Designing a minibinder against a PIN family toxin

The target is a putative toxin component of a toxin-antitoxin system, a PIN family protein from Meiothermus granaticius.

Target sequence: MRAVLDTTVYVAAALTEGVSHRIVKAFIDEGFFTAIVSHDLLAEIRGVLLRPRFGFTQGPVDRYLTAIFFNAELHPDVPDPPSRCKDPDDDYLLALALEANADVVVSENWDLLEVSPLEGRIPVLKAGELLRLLREGGLEG

The starting binder has 67 residues: QLSSEYWVDAKPEFLVQILKNSAEYILKESGGSRTRESVVAELSEMVRKKFKNDPELAEKIISLLKQ

Modelled complex:
């Protein structure tokens, strides 16, 4: 399985030991599925995590990004992504998923969930839905 | 798979920045049990593996990491 996880999944995984944390651990620590990332996605994760409200410093954040980077499938940013959802700031992620030929997009963002299936091809799932699929595929815990 | 080749054309400076900050964090957490040289060597080997299809890029990133 090759998945595009949106920024909210990576951010939630850094903040709590919930569903998103279990998913990110499954790809980083266990190699159970392939996460696809681009520069713009990693930059957005970094920018969000470094907001003062979260209290992270650069060291832990950049260590986390390094772990994501070395364990992920890298894909170039798609230039000038077409409009595909209500929030233009998310069009780059949908373009990434299409150009990389992802099996799934994972998001808690309703603007992304409502376009499912993306171009009639790629389901957009909540994090809990992905975790259920991974467990059906043999993921423990 | 084309996992590494287009990262360069975008922003090698971003990757170098996060690797340097990650190296400094690893050193700090090691409490003196690691040298900077050993941490940088480990990250450099990971970069070579990640960009095995573009070794010129890998060496450019490693060179910047060692500065």
């Amino acid at each position: 399985m090759r998945a595009v996880l949106d920024t909210t999944v990576y951010v939630a995984a850094a903040l709590t030991e919930g569903v998103s944390h279990r998913i990110v651990k499954a790809f980083i620590d266990e190699g159970f599925f392939t996460a696809i990332v681009s520069h713009d996605l990693l930059a957005e994760i970094r920018g969000v995590l470094l907001r003062p409200r979260f209290g992270f410093t650069q060291g832990p954040v950049d260590r986390y990004l390094t772990a994501i980077f070395f364990n992920a499938e890298l894909h170039p940013d798609v230039p000038d992504p077409p409009s595909r959802c209500k929030d233009p700031d998310d069009d780059y992620l949908l373009a990434l998923a299409l150009e990389a030929n992802a099996d799934v997009v994972v998001s808690e963002n309703w603007d992304l969930l409502e376009v499912s299936p993306l171009e009639g091809r790629i389901p957009v799932l909540k994090a809990g839905e992905l975790l259920r699929l991974l467990r059906e595929g043999g993921l423990e815990g | 798979q084309l996992s590494s080749e287009y990262w360069v054309d975008a922003k090698p400076e971003f990757l170098v920045q996060i690797l340097k900050n990650s190296a400094e964090y690893i050193l700090k957490e090691s409490g003196g049990s690691r040298t900077r040289e050993s941490v940088v060597a480990e990250l450099s080997e990971m970069v070579r593996k990640k960009f095995k299809n573009d070794p010129e890029l890998a060496e450019k990133i490693i060179s910047l990491l060692k500065q």

The site on the target is mostly helical. It combines nonpolar side chains (L42, L65, F69, F70), polar and charged ones (H39, R46, D62, R63), and a loop that includes L74 to D77. The binder meets it with its N-terminal loop and first two helices.

All structures and binding effects here are computed, not measured. Each mutant is compared with the parent, the best design so far. Edits always name binder residues.

1. What do K11R, Q17R and S22A do? In helix 1, K11 rests on target H39, Q17 grazes target R46 and D62, and S22 grazes target D62, R63 and T66. Result: The mutant is predicted to bind better and becomes the parent. R11 adds a hydrogen bond to target H39 and a salt bridge to target D77, while A22 packs against target R63. These gains may outweigh placing R17 near the target's similarly charged R46.

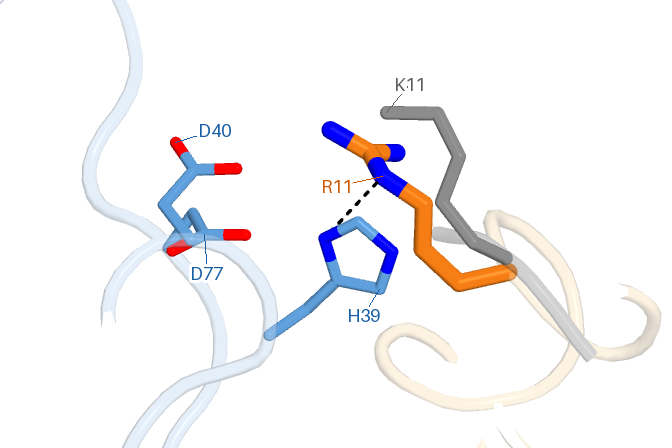
K11R beside target H39, D40 and D77, with the old side chain gray, the new one orange and target residues blue. Here and below, any dashes link polar atoms that lie close in one sampled model; a bond that most other predictions lack is treated as absent in the text.

2. How do L43A, M46L and F51V fare? In helix 2, L43 skims target F70 and M46 packs against it. Just past that helix, F51 lies on target F69 and L74. Result: This is expected to be a much weaker binder. L46 still meets target F70, but A43 and V51 make no lasting contact. Losing the aromatic ring over this nonpolar patch is a plausible cause.

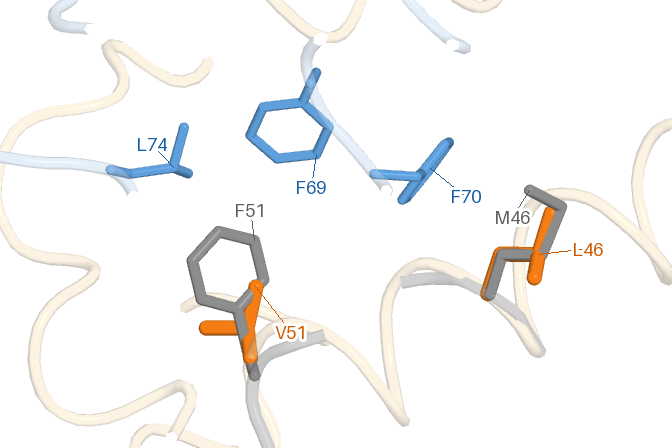
M46L and F51V with target F69, F70 and L74.

3. Do L27A, S38E and I62V matter? These residues sit in helices 1, 2 and 3 respectively, and none has a steady hold on the target. Result: The mutant comes out ahead in the prediction and is the new parent. The new side chains also stay off the target, though binder L19 now packs on target T66. The contacts do not readily explain the gain, which may be indirect.

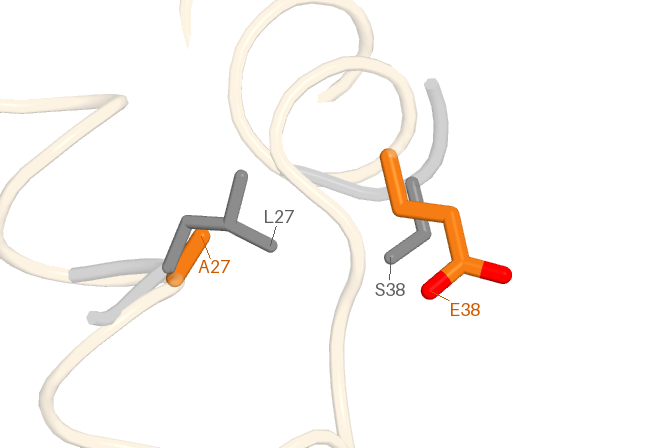
L27A and S38E, with no target residue near enough to draw.

4. What follows from F14V, L15Y and R17K? In helix 1, F14 spans target H39, L42, A43 and R46, L15 touches target F69, and R17 lies near target R46. Result: Predicted binding is far worse. V14 retains only target H39, and K17 makes no steady contact. Y15 hydrogen-bonds to target H39 and packs on it, L42 and F69, while binder W7 loses target S38 and H39. Valine probably cannot cover the surface that the phenyl ring did.

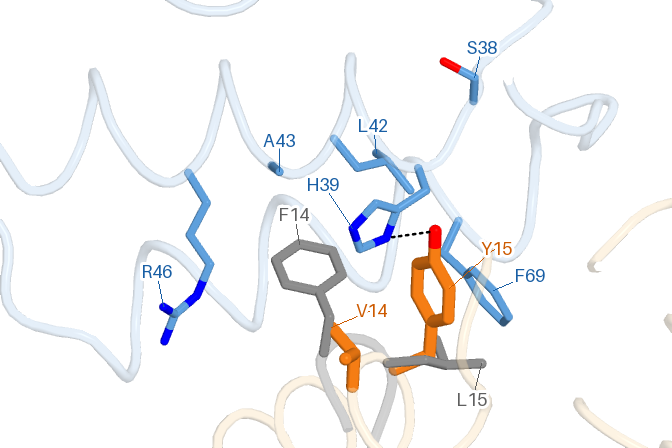
F14V and L15Y among target S38, H39, L42, A43, R46 and F69.

5. What is the effect of A22H, Y25M and F51T? A22 packs on target R63, Y25 on target G59, P60 and R63, and F51 on target F69 and L74. Result: The mutant falls far behind in the prediction, with no reliable placement on the target. Crowding at position 22 or the loss of either aromatic ring could be responsible.

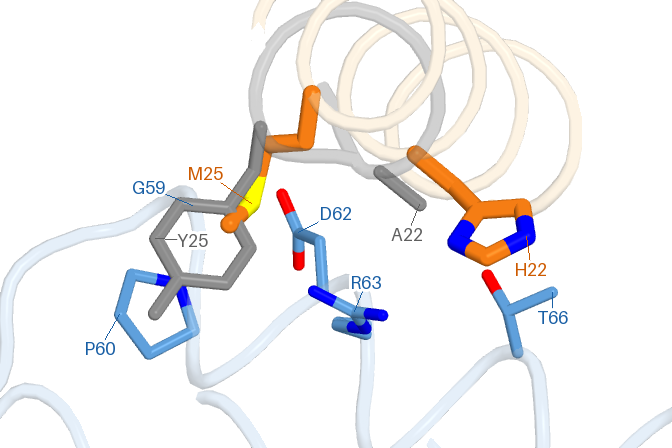
Y25M and A22H near target G59, P60, D62, R63 and T66.

6. Where do E38S, M46L and V62I lead? Two of these restore starting residues away from the interface, and M46 contacts target F70. Result: Predicted binding is about the same, so the parent stays. L46 keeps the contact with target F70. Leucine seems acceptable here, which points to L43A or F51V as the trouble in mutant 2. Likewise, L27A may have mattered most in mutant 3, though it is not tested alone.

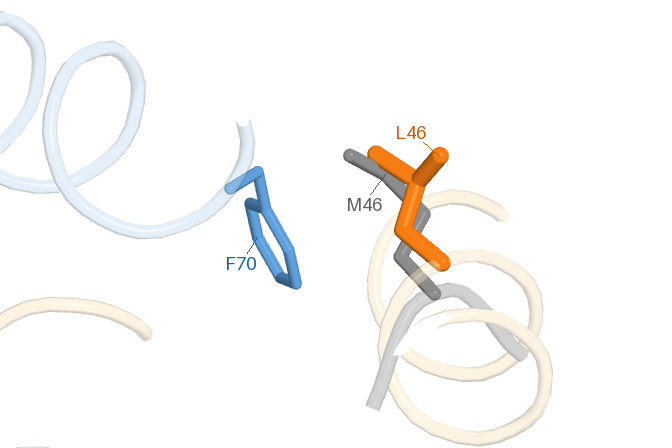
M46L next to target F70.

7. What happens with W7H, K50S and F51V? W7, in the N-terminal loop, covers target S38, H39, L42 and F69. K50, in helix 2, hydrogen-bonds to the backbone of target F69, F70 and A72 and packs on target F69, F70 and L74. F51 lies on target F69 and L74. Result: The edits are expected to hurt greatly. H7 has no stable contact, S50 only brushes target F70, and V51 only brushes target F69. The smaller side chains apparently leave this patch uncovered.

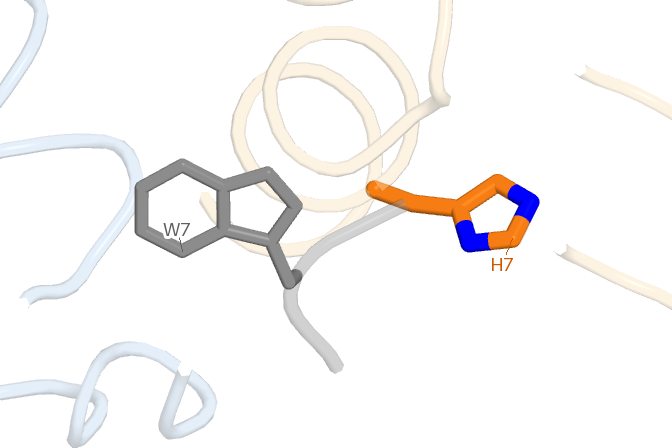
W7H with the parent superimposed on the mutant's pose, and no target residue close enough to draw.

8. How does the binder respond to R11E, L19K and K50Q? R11 hydrogen-bonds to target H39 and, in this parent, pairs with target D40 and D77. L19 packs on target T66 and F70, and K50 bonds to the target backbone. Result: A much weaker binder is expected, and its pose is uncertain. Each edit has a possible cost: E11 would face acidic residues, K19 would bring charge to a largely nonpolar spot, and Q50 lacks lysine's reach and charge.

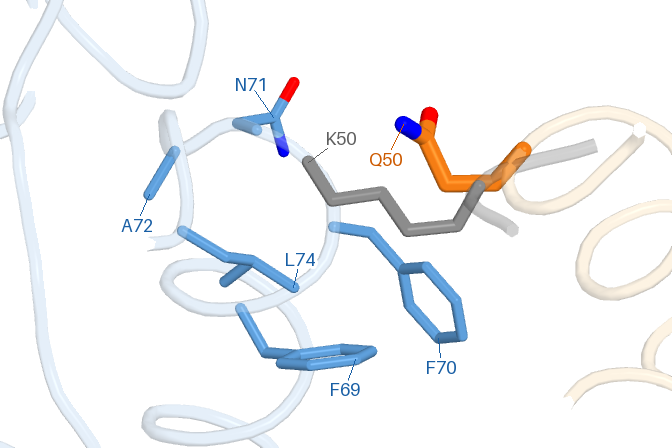
K50Q superimposed on the parent's pose, with target F69, F70, N71, A72 and L74.

9. What about F14H, A22M and F51W? F14 sits against target H39, L42, A43 and R46, A22 against target R63, and F51 against target F69 and L74. Result: The mutant is predicted to bind far worse and has no dependable pose. Histidine is more polar than phenylalanine, and the other edits add bulk, so poor packing is possible at any of these positions.

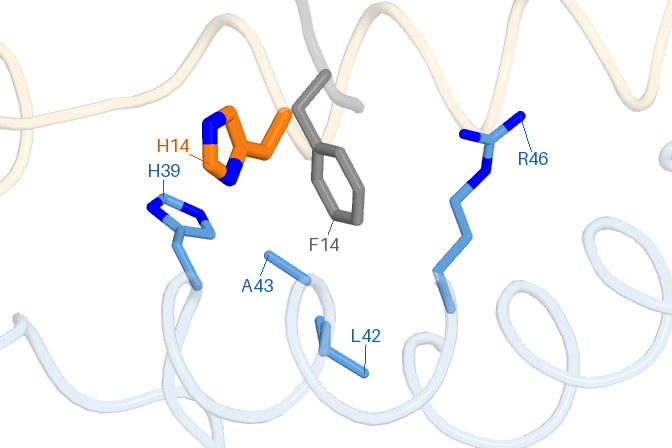
F14H with target H39, L42, A43 and R46.

10. What do F14Y, L19V and E29K bring? All are in helix 1, where F14 packs around target L42 and A43, L19 meets target T66 and F70, and E29 forms a salt bridge with target R63. Result: The prediction puts this mutant far behind, without a convincing bound arrangement. The added hydroxyl may fit poorly, valine may be too short, and K29 could repel target R63.

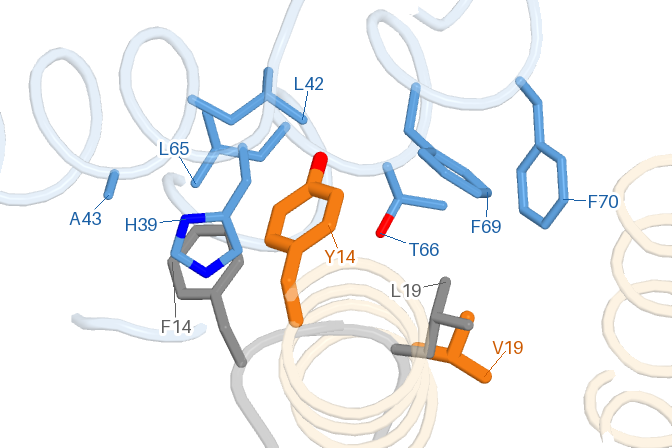
F14Y and L19V superimposed on the parent's pose, with target H39, L42, A43, L65, T66, F69 and F70.

11. How do Q1V, I18S and E29Q compare with the parent? Q1 has no steady partner, I18 packs on target D62 and L65, and E29 pairs with target R63. Result: They are expected to hurt considerably. S18 hydrogen-bonds to target D62 but gives up target L65. V1 and Q29 make no lasting contact, and binder R11 loses its hydrogen bond to target H39. The new polar bond probably cannot replace nonpolar packing in the middle of the interface.

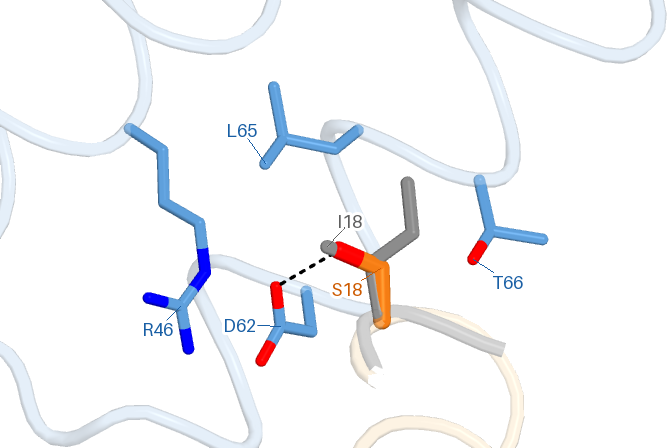
I18S with target R46, D62, L65 and T66.

12. What comes of L15H, I18M and E29N? L15 touches target F69, I18 touches target D62 and L65, and E29 pairs with target R63. Result: The prediction is essentially level, and the parent is kept. H15 packs on target H39 and F69, while M18 keeps isoleucine's partners and adds target T66 and F69. Binder Y6 takes over target S38 and H39 from binder W7. N29 loses the salt bridge, so that pairing appears dispensable, strengthening the case against I18S in mutant 11.

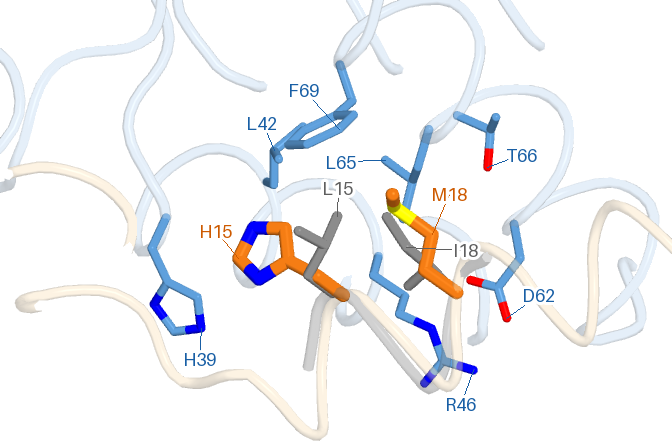
I18M and L15H with target H39, L42, R46, D62, L65, T66 and F69.

13. What do L19F, E29T and K50L change? L19 lies on target T66 and F70, E29 pairs with target R63, and K50 bonds to the backbone of target F69, F70 and A72. Result: Binding is predicted to be much worse, and the binder cannot be placed with confidence. Leucine's side chain cannot make lysine's hydrogen bonds, and F19 may be too bulky.

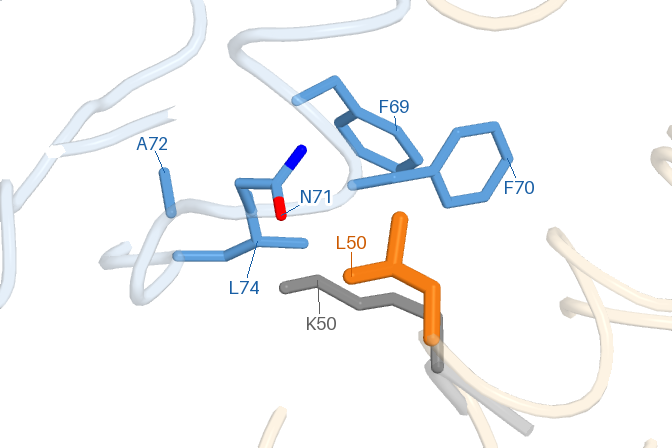
K50L superimposed on the parent's pose, with target F69, F70, N71, A72 and L74.

14. What is the outcome of F14M, A22G and K50E? F14 covers target H39, L42, A43 and R46, A22 meets target R63, and K50 bonds to the target backbone around F70. Result: The mutant comes out far behind in the prediction. M14 loses target L42 and A43, and G22 hardly reaches the target. E50 packs on target F69 and L74 and bonds to the latter's backbone, but lysine's hydrogen bonds are gone. Thinner packing and the charge reversal may both contribute.

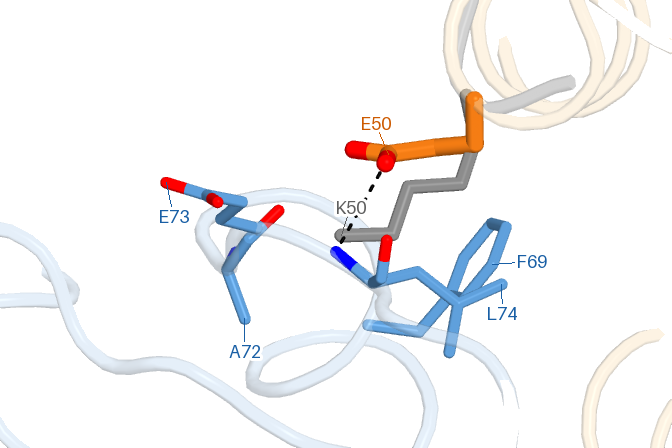
K50E with the parent superimposed on the mutant's pose, showing target F69, A72, E73 and L74.

15. How do S3R, L19V and F51W work out? S3 grazes target P76, L19 packs on target T66 and F70, and F51 on target F69 and L74. Result: This mutant is predicted to bind worse. R3 packs on target P76 and W51 keeps phenylalanine's partners, but V19 loses target F70 and only skims T66. Binder W7 also loses target F69, and binder N21 its hydrogen bond to target Q58. The shorter side chain at 19 is a likely contributor.

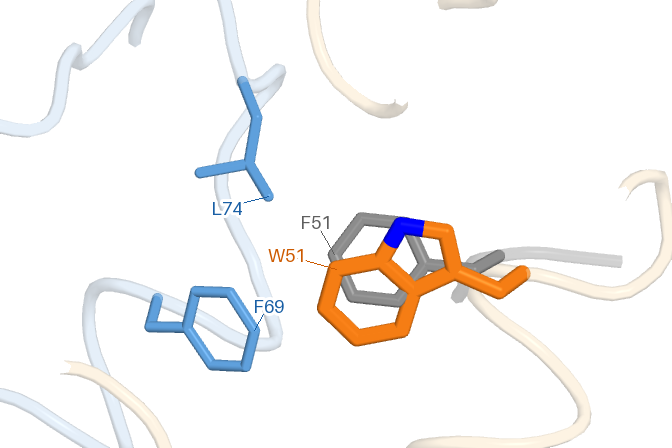
F51W with target F69 and L74.

16. Do Q1N, L2V and P12I make a difference? Q1 and L2 begin the N-terminal loop and P12 is in helix 1; none contacts the target steadily. Result: A stronger binder is expected, and the edits are kept. V2 packs on target L74, H75 and P76, while N1 and I12 stay off the target. Binder Y6 gains hydrogen bonds to target D77 and the backbone of target H39, as binder W7 leaves target S38, H39 and F69. The loop seems to settle into a more favorable position.

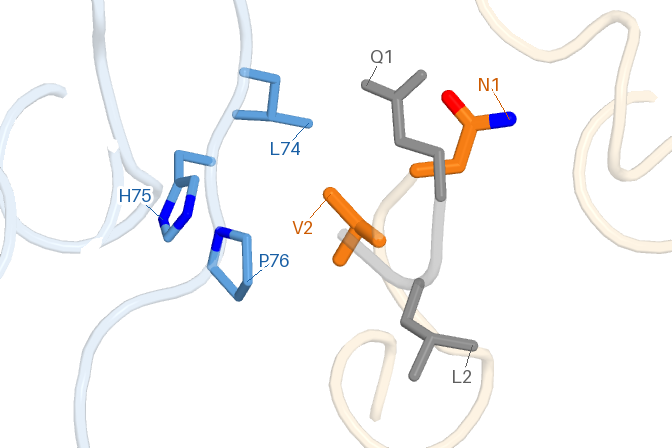
L2V and Q1N beside target L74, H75 and P76.

Mutant 16 is the best design overall, carrying Q1N, L2V, K11R, P12I, Q17R, S22A, L27A, S38E and I62V. It is predicted to bind far better than the starting binder, with a confidently modelled interface.

Final sequence: NVSSEYWVDARIEFLVRILKNAAEYIAKESGGSRTREEVVAELSEMVRKKFKNDPELAEKIVSLLKQ

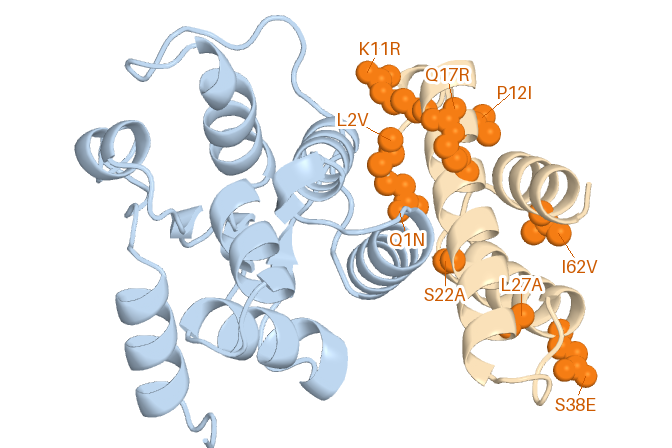
The final complex, with the target pale blue, the binder pale orange and side chains that differ from the start as orange spheres.

What does this target want from a binder? Because edits come in groups, the preferences at single positions are inferences. Along binder helix 1, the predictions favor phenylalanine at 14 over target L42 and A43, isoleucine or methionine at 18 against target L65, and leucine at 19 on target T66 and F70. They also favor arginine at 11 by target H39, a small alanine at 22, and tyrosine at 25 over target G59, P60 and R63.

Around target F69 and F70, they favor methionine or leucine at binder position 46, lysine at 50 to reach the backbone carbonyls, and phenylalanine at 51. In the binder's N-terminal loop, V2, Y6 and W7 hold the target's L74 to D77 stretch.

The predictions argue against replacing binder F14, L19, K50 or F51, since every mutant that does so falls behind. They also disfavor a small polar residue at 18, bulk at 22, and acidic residues at 11 or 50.